The target is a bacterial PIN domain-containing protein.

Target sequence: MKKTPRIPVVFFNASVILAGLSSAKGGSAKLLNFVRENRIKGIISDIILDEVERRAEKIGKTEEFAQKETLKIFKFILSPPSLEAVEKFSNIVSDQGDQHVLASAREAKSNYLVSLDKKHILSLKNKIRKFKICSPKELIEFLAEKAPLINP

Starting binder sequence: SQEKMIAAAKELIEEAKEEGKSTKIIEILLEVIKSGKDLLKESKKAIKGMSEEDKTMYKSAVFKVLMRAR

A model of the two together, with the target as the first chain:
Amino acid sequence: MKKTPRIPVVFFNASVILAGLSSAKGGSAKLLNFVRENRIKGIISDIILDEVERRAEKIGKTEEFAQKETLKIFKFILSPPSLEAVEKFSNIVSDQGDQHVLASAREAKSNYLVSLDKKHILSLKNKIRKFKICSPKELIEFLAEKAPLINP
Amino acid sequence: SQEKMIAAAKELIEEAKEEGKSTKIIEILLEVIKSGKDLLKESKKAIKGMSEEDKTMYKSAVFKVLMRAR
């Protein structure tokens, strides 16, 4: 009889994907490998995918490369969140451009939202309780403490 | 800014044309942006009566514009 341990559900901000595609070193790249290896369930939205494509040149990659590599990694891609769900975050989030991230992470029923955006996303750690907002380094540390079977 | 959002919406229109897709829904968004009114509030009004497919397309365009206009 198989018991399947529940793997963490992680919604990815575009910053983490771009950083992980830019360098094979560091926490962002390690988290992308965890998604490839099904150690975590990685979720993005169509909006995150578009952002990764549009910002690919900033890491020296083509839009086509970034799209292809991201789709190889992420098998769970959400449609855009409702405008009502986004408005629920409008009193908490200062940048309208980031409200969809929070709404999509909630819609995905994520355990974690991982980001490198210190100003707009990581600053919200203590204001949002529906999921844990963290940097890649913090997420890796949390995973090592709570579920050592998913770390080599 | 409004100017950056207009540019982003026009960019999406050109991408849709290149892909052979309708621009009608994105053009509705462009007019909402040009009005200078609250984007999310006016967008909720604009999508009333749209099919679920068109609402999804409109919402995708809204969030892409907001991100690209940063």

Every structure here is predicted, and every statement about binding is inferred from those predictions, with nothing measured.

## L40→I and S43→Y

Are L40→I and S43→Y, made together in the binder's third helix, worth having? Probably not; binding is predicted to fall. In the parent sequence, L40 brushes the target's L83, V86, E87, Q96 and Q99, while S43 only just reaches L83.

Both new side chains pack against target L83, but binder K59 leaves that leucine for a hydrogen bond to the backbone of target P80, and binder K44 loses its salt bridge to target E87. Crowding around L83 may be the trouble, though we cannot blame either change alone. We keep the starting sequence.

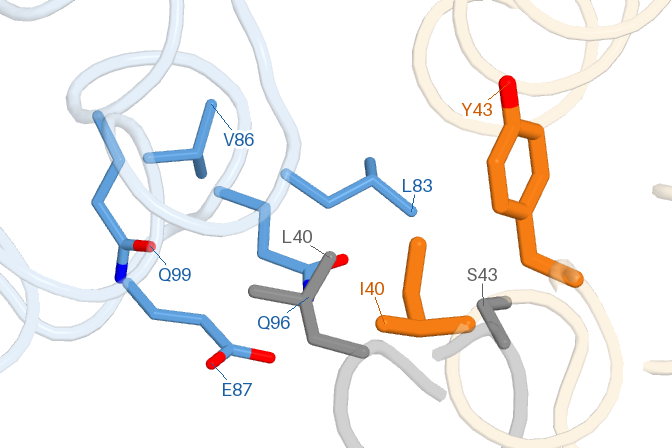
L40→I and S43→Y near target L83, V86, E87, Q96 and Q99, with old side chains in gray, new ones in orange and target residues in blue. Dashes in these pictures mark polar contacts in a single prediction; the text follows the consensus of the predictions, so the two can differ.

## S43→F and R70→K

Do S43→F and R70→K give stronger binding than the parent sequence? No, predicted binding weakens. R70, the binder's last residue, forms salt bridges with target D95, D98 and D117 and a hydrogen bond with H120. Lysine keeps the charge but lacks arginine's broad, branched tip, and it holds only D95 and D98.

On the binder's third helix, F43 and L40 settle against target L83, while K44 again loses target E87. Binder K59 once more trades target L83 for P80, and binder S60 gains a hydrogen bond to target D46. Either change could be responsible, and neither is kept.

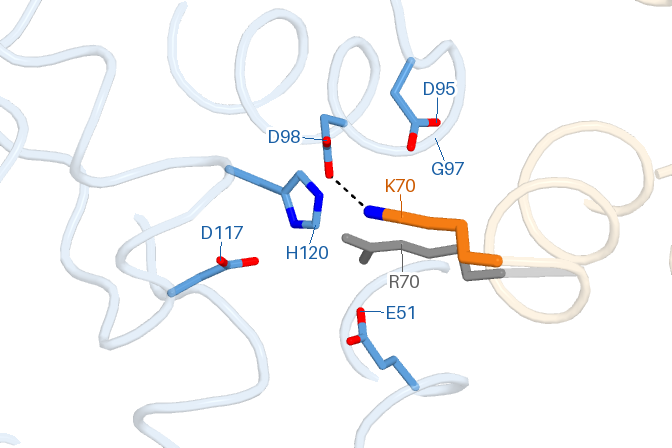
R70→K with target E51, D95, G97, D98, D117 and H120.

## S60→W

Tighter or looser binding after S60→W? Looser, by prediction. The small serine on the binder's fourth helix hardly reaches target I47 and P80. Tryptophan lies against both and against D46, and binder K44 picks up target E84.

The added contacts do not explain the decline. Perhaps covering an aspartate with a bulky ring costs more than the packing returns. Serine stays.

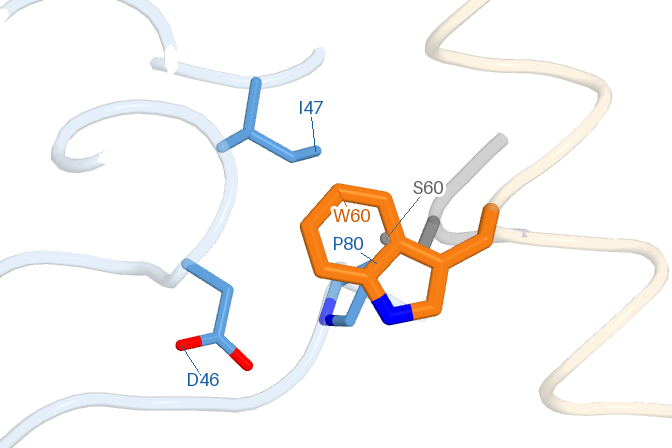
S60→W beside target D46, I47 and P80.

## K64→D

Is K64→D worth making? Probably not; binding is predicted to fall sharply. In the parent sequence, this fourth-helix lysine rests against target D50. The mutant cannot be placed reliably on the target, so we have no new contacts to read. A reasonable inference is that aspartate is repelled by target D50 and nearby D46. We keep lysine.

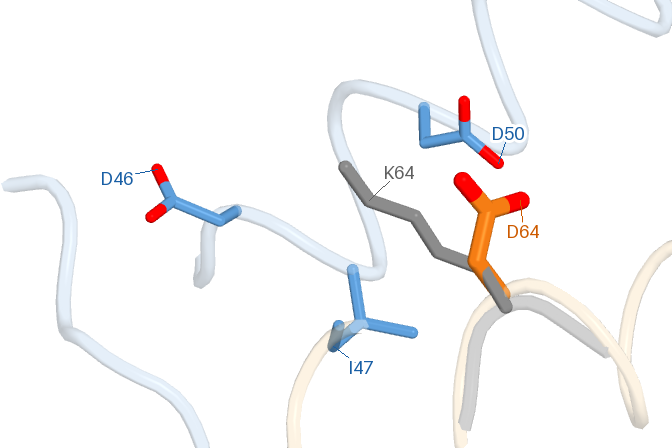
K64→D laid onto the parent sequence's pose, with target D46, I47 and D50.

## K41→D

Does K41→D strengthen binding? No; predicted binding roughly matches the parent sequence. This third-helix lysine only grazes target E87, and aspartate puts a like charge near that glutamate. The same charge reversal that is so costly at binder position 64 seems tolerable here, perhaps because the contact is marginal to begin with. The change is not carried forward.

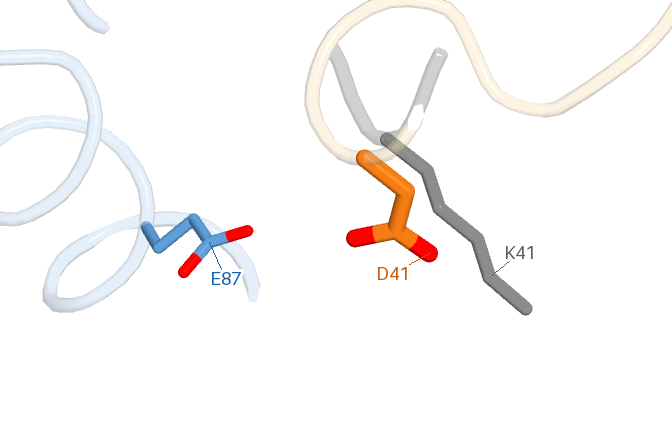
K41→D next to target E87.

## L66→I

Tighter or looser after L66→I? Much tighter, the prediction says. Leucine and isoleucine both pack against target Q96 from the binder's fourth helix, so the differences lie elsewhere. Binder L40 now also meets Q96, and binder S60 forms a hydrogen bond to target D46. Meanwhile, binder F63 and M67 give up target P80 and E51, respectively.

Isoleucine branches closer to the backbone, which may seat the helix a little differently, though the contacts do not fully account for so large a gain. This mutant becomes the parent sequence.

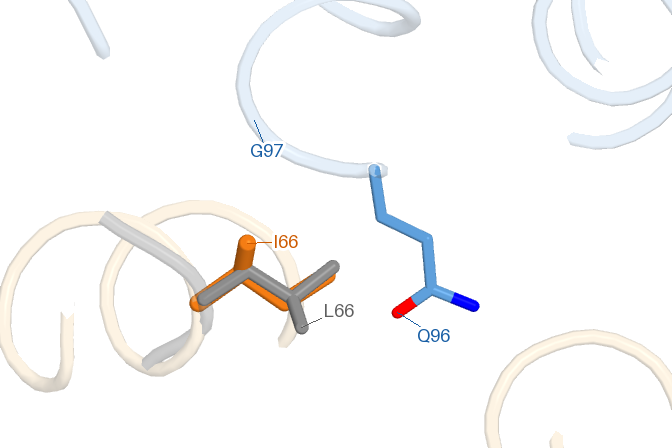
L66→I with target Q96 and G97.

## R68→Y

Would R68→Y pay off? Probably not; binding is expected to drop. Arginine, near the end of the binder's fourth helix, makes a salt bridge to target D50 while lying against the like-charged target R54. Tyrosine keeps the packing on R54 and removes the like charge, but gives up the bridge.

Binder S60 also loses its hydrogen bond, L40 shifts from target Q96 to V86, and binder K44 and F63 gain some packing. The lost polar contacts appear to outweigh the gains, and R68 stays.

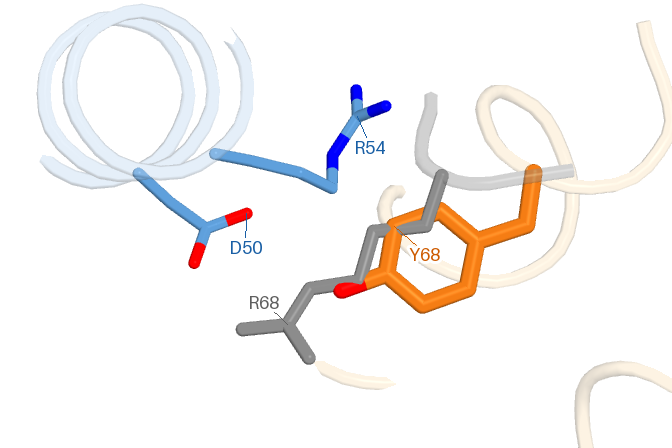
R68→Y beside target D50 and R54.

## M5→K

Does M5→K bring stronger binding than the parent sequence? Yes, stronger binding is predicted. Position 5 lies in the binder's first helix, where neither methionine nor lysine keeps up any contact with the target, so the interface offers no explanation. Extra positive charge might suit a largely acidic site from a distance, but that is conjecture. K5 joins I66 in the parent sequence.

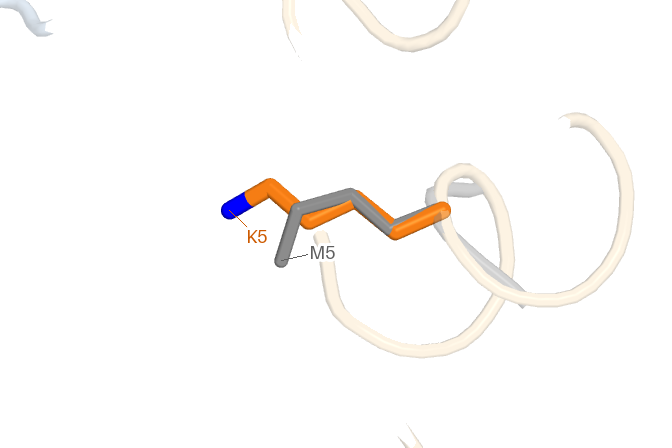
M5→K, with no target residue close enough to be drawn.

## D38→L

Tighter or looser with D38→L? Far looser, as modelled. D38 sits in the loop just before the binder's third helix and has no lasting contact with the target, and the mutant yields no trustworthy bound arrangement.

Contacts cannot tell us why. Aspartate often caps the start of a helix, which leucine's side chain cannot do, so the damage may be to the binder's own fold. We retain D38.

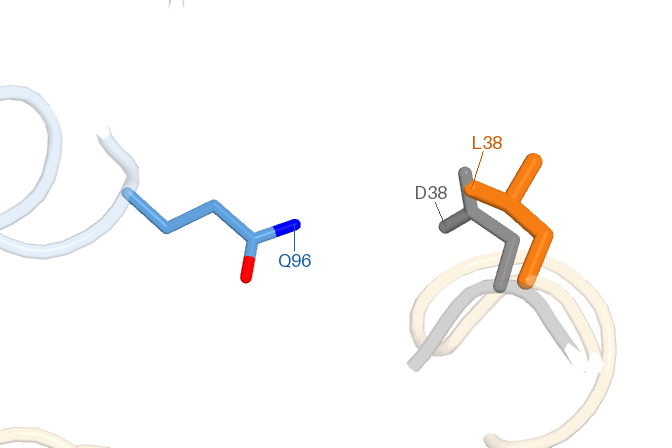
D38→L laid onto the parent sequence's pose, with target Q96.

## K59→R

Is there anything to gain from K59→R? Not for binding; it is expected to stay about level. In the current parent sequence, this fourth-helix lysine lies against target P80 and L83. Arginine preserves that packing, adds target S82, and forms hydrogen bonds to the backbone of P80 and P81. Such bonds may do little more than replace bonds to water. Lysine stays.

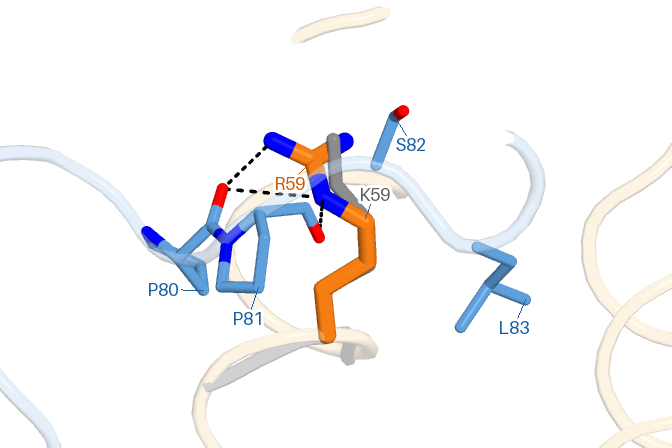
K59→R along target P80, P81, S82 and L83.

## R68→Q

Does R68→Q improve on the parent sequence? No, predicted binding weakens greatly. Glutamine still leans on target R54, but a neutral side chain cannot keep the salt bridge to target D50. Tyrosine loses the same bridge, which supports the idea that the charge matters. Its ring may compensate better against R54 than glutamine can, which would fit its smaller penalty. We keep arginine.

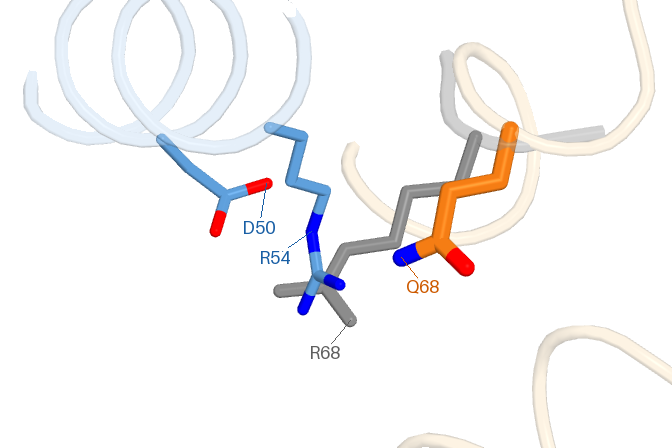
R68→Q beside target D50 and R54.

## R70→Y

Tighter or looser following R70→Y? Much looser, according to the prediction. In the parent sequence, the terminal arginine bridges to target D95 and D98, rests on G97 and donates a hydrogen bond to H120. Tyrosine packs against D95 and G97 and forms a hydrogen bond to D95, but the salt bridges and the H120 bond are gone.

Binder M67 regains target E51, apparently to little avail. This acidic patch seems to call for a positive charge, so R70 remains.

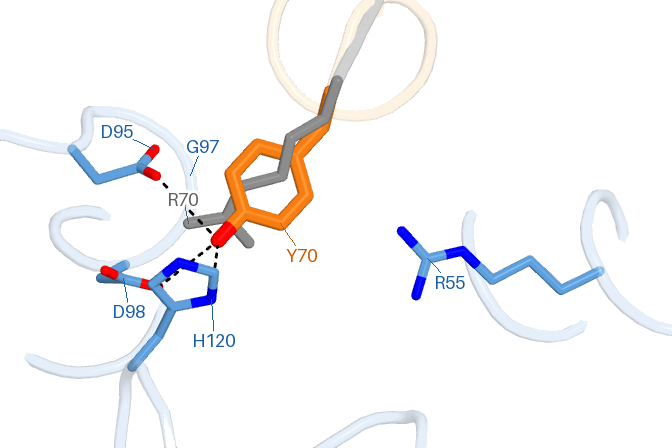
R70→Y among target R55, D95, G97, D98 and H120.

## K59→M

Is K59→M worthwhile? Not for binding; no real difference is predicted. Methionine covers target P80 and L83 just as lysine does, although binder F63 slips off L83. Since lysine, arginine and methionine fare alike, this position probably works through a long side chain's packing more than through charge. The parent sequence stands.

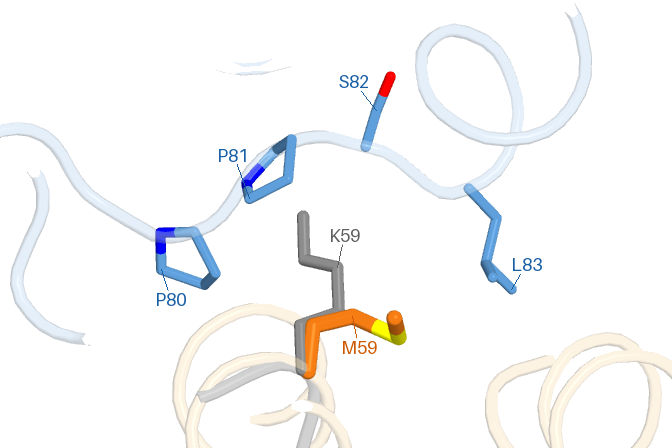
K59→M along target P80, P81, S82 and L83.

## V62→L and V65→A

Do V62→L and V65→A together strengthen binding? Yes, a gain is predicted. Neither of these fourth-helix valines is in regular contact with the target. In the mutant, L62 just reaches target L83, and A65 remains out of contact.

So light a touch explains little. Leucine and alanine both favor helices more than valine does, so the pair may steady the helix that carries most of the interface. We cannot divide the credit, and both changes enter the parent sequence.

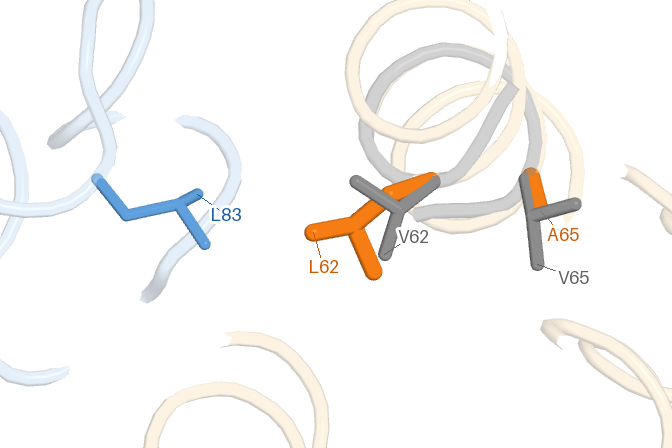
V62→L and V65→A, with target L83.

## L40→D and T56→Q

Tighter or looser after L40→D and T56→Q? Looser, as computed. Binder L40 by now packs against target L83, V86 and E87, whereas aspartate loses that packing and merely skims Q96. At binder position 56, in the fourth helix, threonine and glutamine both brush target S79 and P80.

Losing a nonpolar contact while adding an acid near target E87 is the likelier cause, although the changes are not tested separately. Neither is kept.

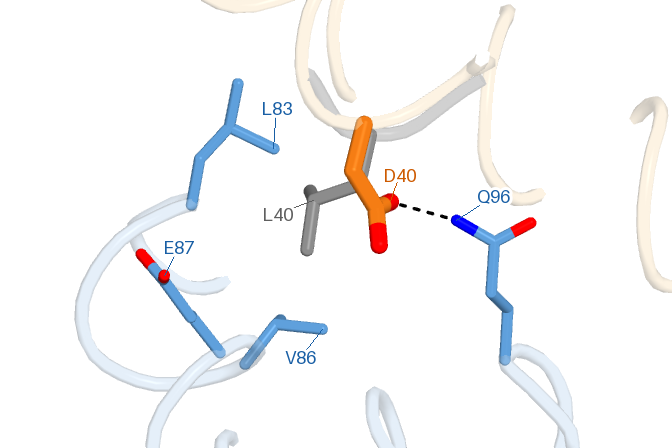
L40→D with target L83, V86, E87 and Q96.

## L39→I

Should we make L39→I? Not for binding; it is expected to stay much the same. Either side chain at this third-helix position has only glancing contact with target Q96. Neighboring binder L40 gains packing on Q96, with no evident benefit. The same swap that matters so much at position 66 does little here, and we leave L39 in place.

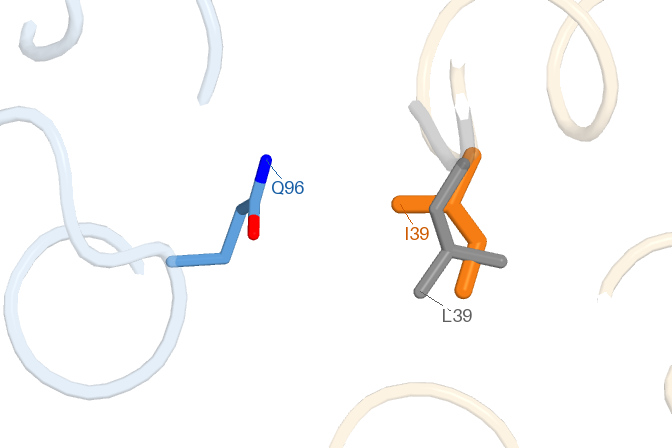
L39→I near target Q96.

## M57→F

Does M57→F give stronger binding than the parent sequence? No; the two are predicted to bind about equally. Although position 57 is on the binder's fourth helix, neither residue engages the target consistently. Exchanging one large nonpolar side chain for another appears harmless here, and methionine stays.

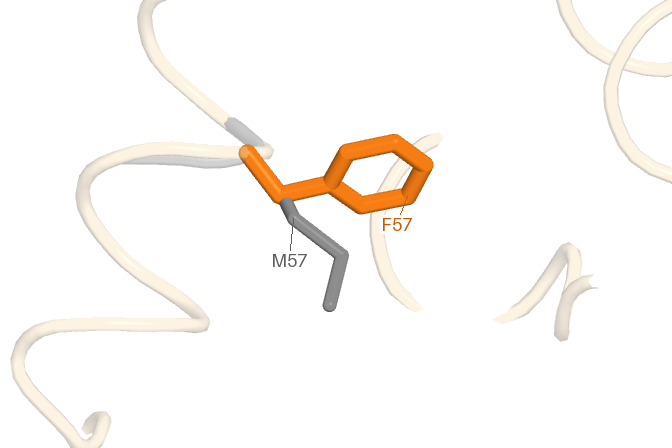
M57→F, with no target residue near enough to be drawn.

## F63→I

Tighter or looser after F63→I? Far looser, in the prediction. From the binder's fourth helix, phenylalanine nestles among target I47, L83, V86 and H100. Isoleucine keeps I47 and H100 and picks up P81, but loses L83 and V86, while binder K64 gains contact with target I47. The smaller, branched side chain probably cannot span this largely nonpolar patch as the ring does. We keep F63.

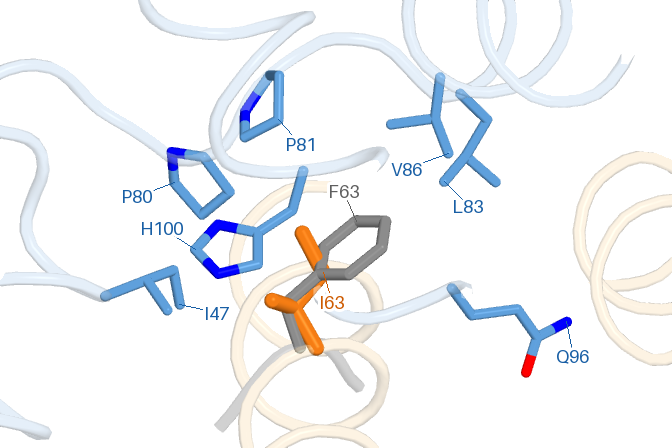
F63→I among target I47, P80, P81, L83, V86, Q96 and H100.

## What does this target want?

The best design overall carries M5→K, V62→L, V65→A and L66→I, and is predicted to bind far better than the starting sequence.

Final binder sequence: SQEKKIAAAKELIEEAKEEGKSTKIIEILLEVIKSGKDLLKESKKAIKGMSEEDKTMYKSALFKAIMRAR

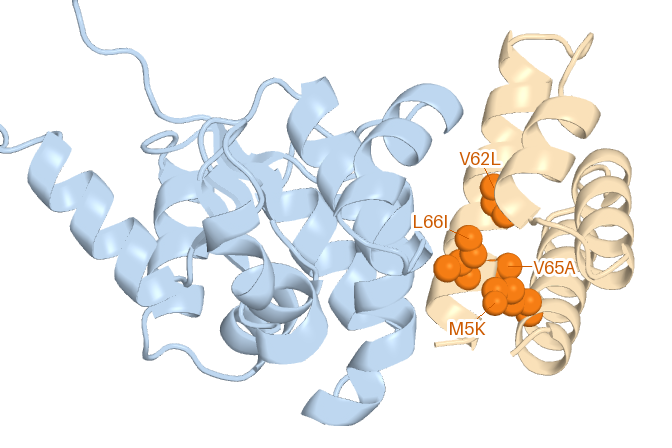
The whole final complex, with the target in pale blue, the binder in pale orange and the side chains that differ from the start as orange spheres.

The predictions favor a nonpolar center flanked by positive charges, presented mostly by the binder's fourth helix. At the center, they favor an aromatic F63 against target I47, L83, V86 and H100, isoleucine at 66 against target Q96, and probably a nonpolar residue at 40. Binder M67 and I47 add packing, though neither is varied. Position 59 accepts each long side chain tried, while position 60 does better with serine, which can bond to target D46, than with tryptophan.

Around that center, the predictions favor binder K64 and R68 facing target D50, and R70 facing target D95 and D98. Binder K44 and E15 make further salt bridges, to target E87 and R54 respectively, whose worth is not tested directly. Away from the main contacts, the favored binder residues are K5, D38 and the pairing of L62 with A65.

The changes to avoid, on these predictions, are an acid at 64, a neutral residue in place of R68 or R70, a smaller branched side chain at 63 and leucine at 38. Bulky rings at 43 and an acid at 40 are also suspect, though each is seen only alongside another change.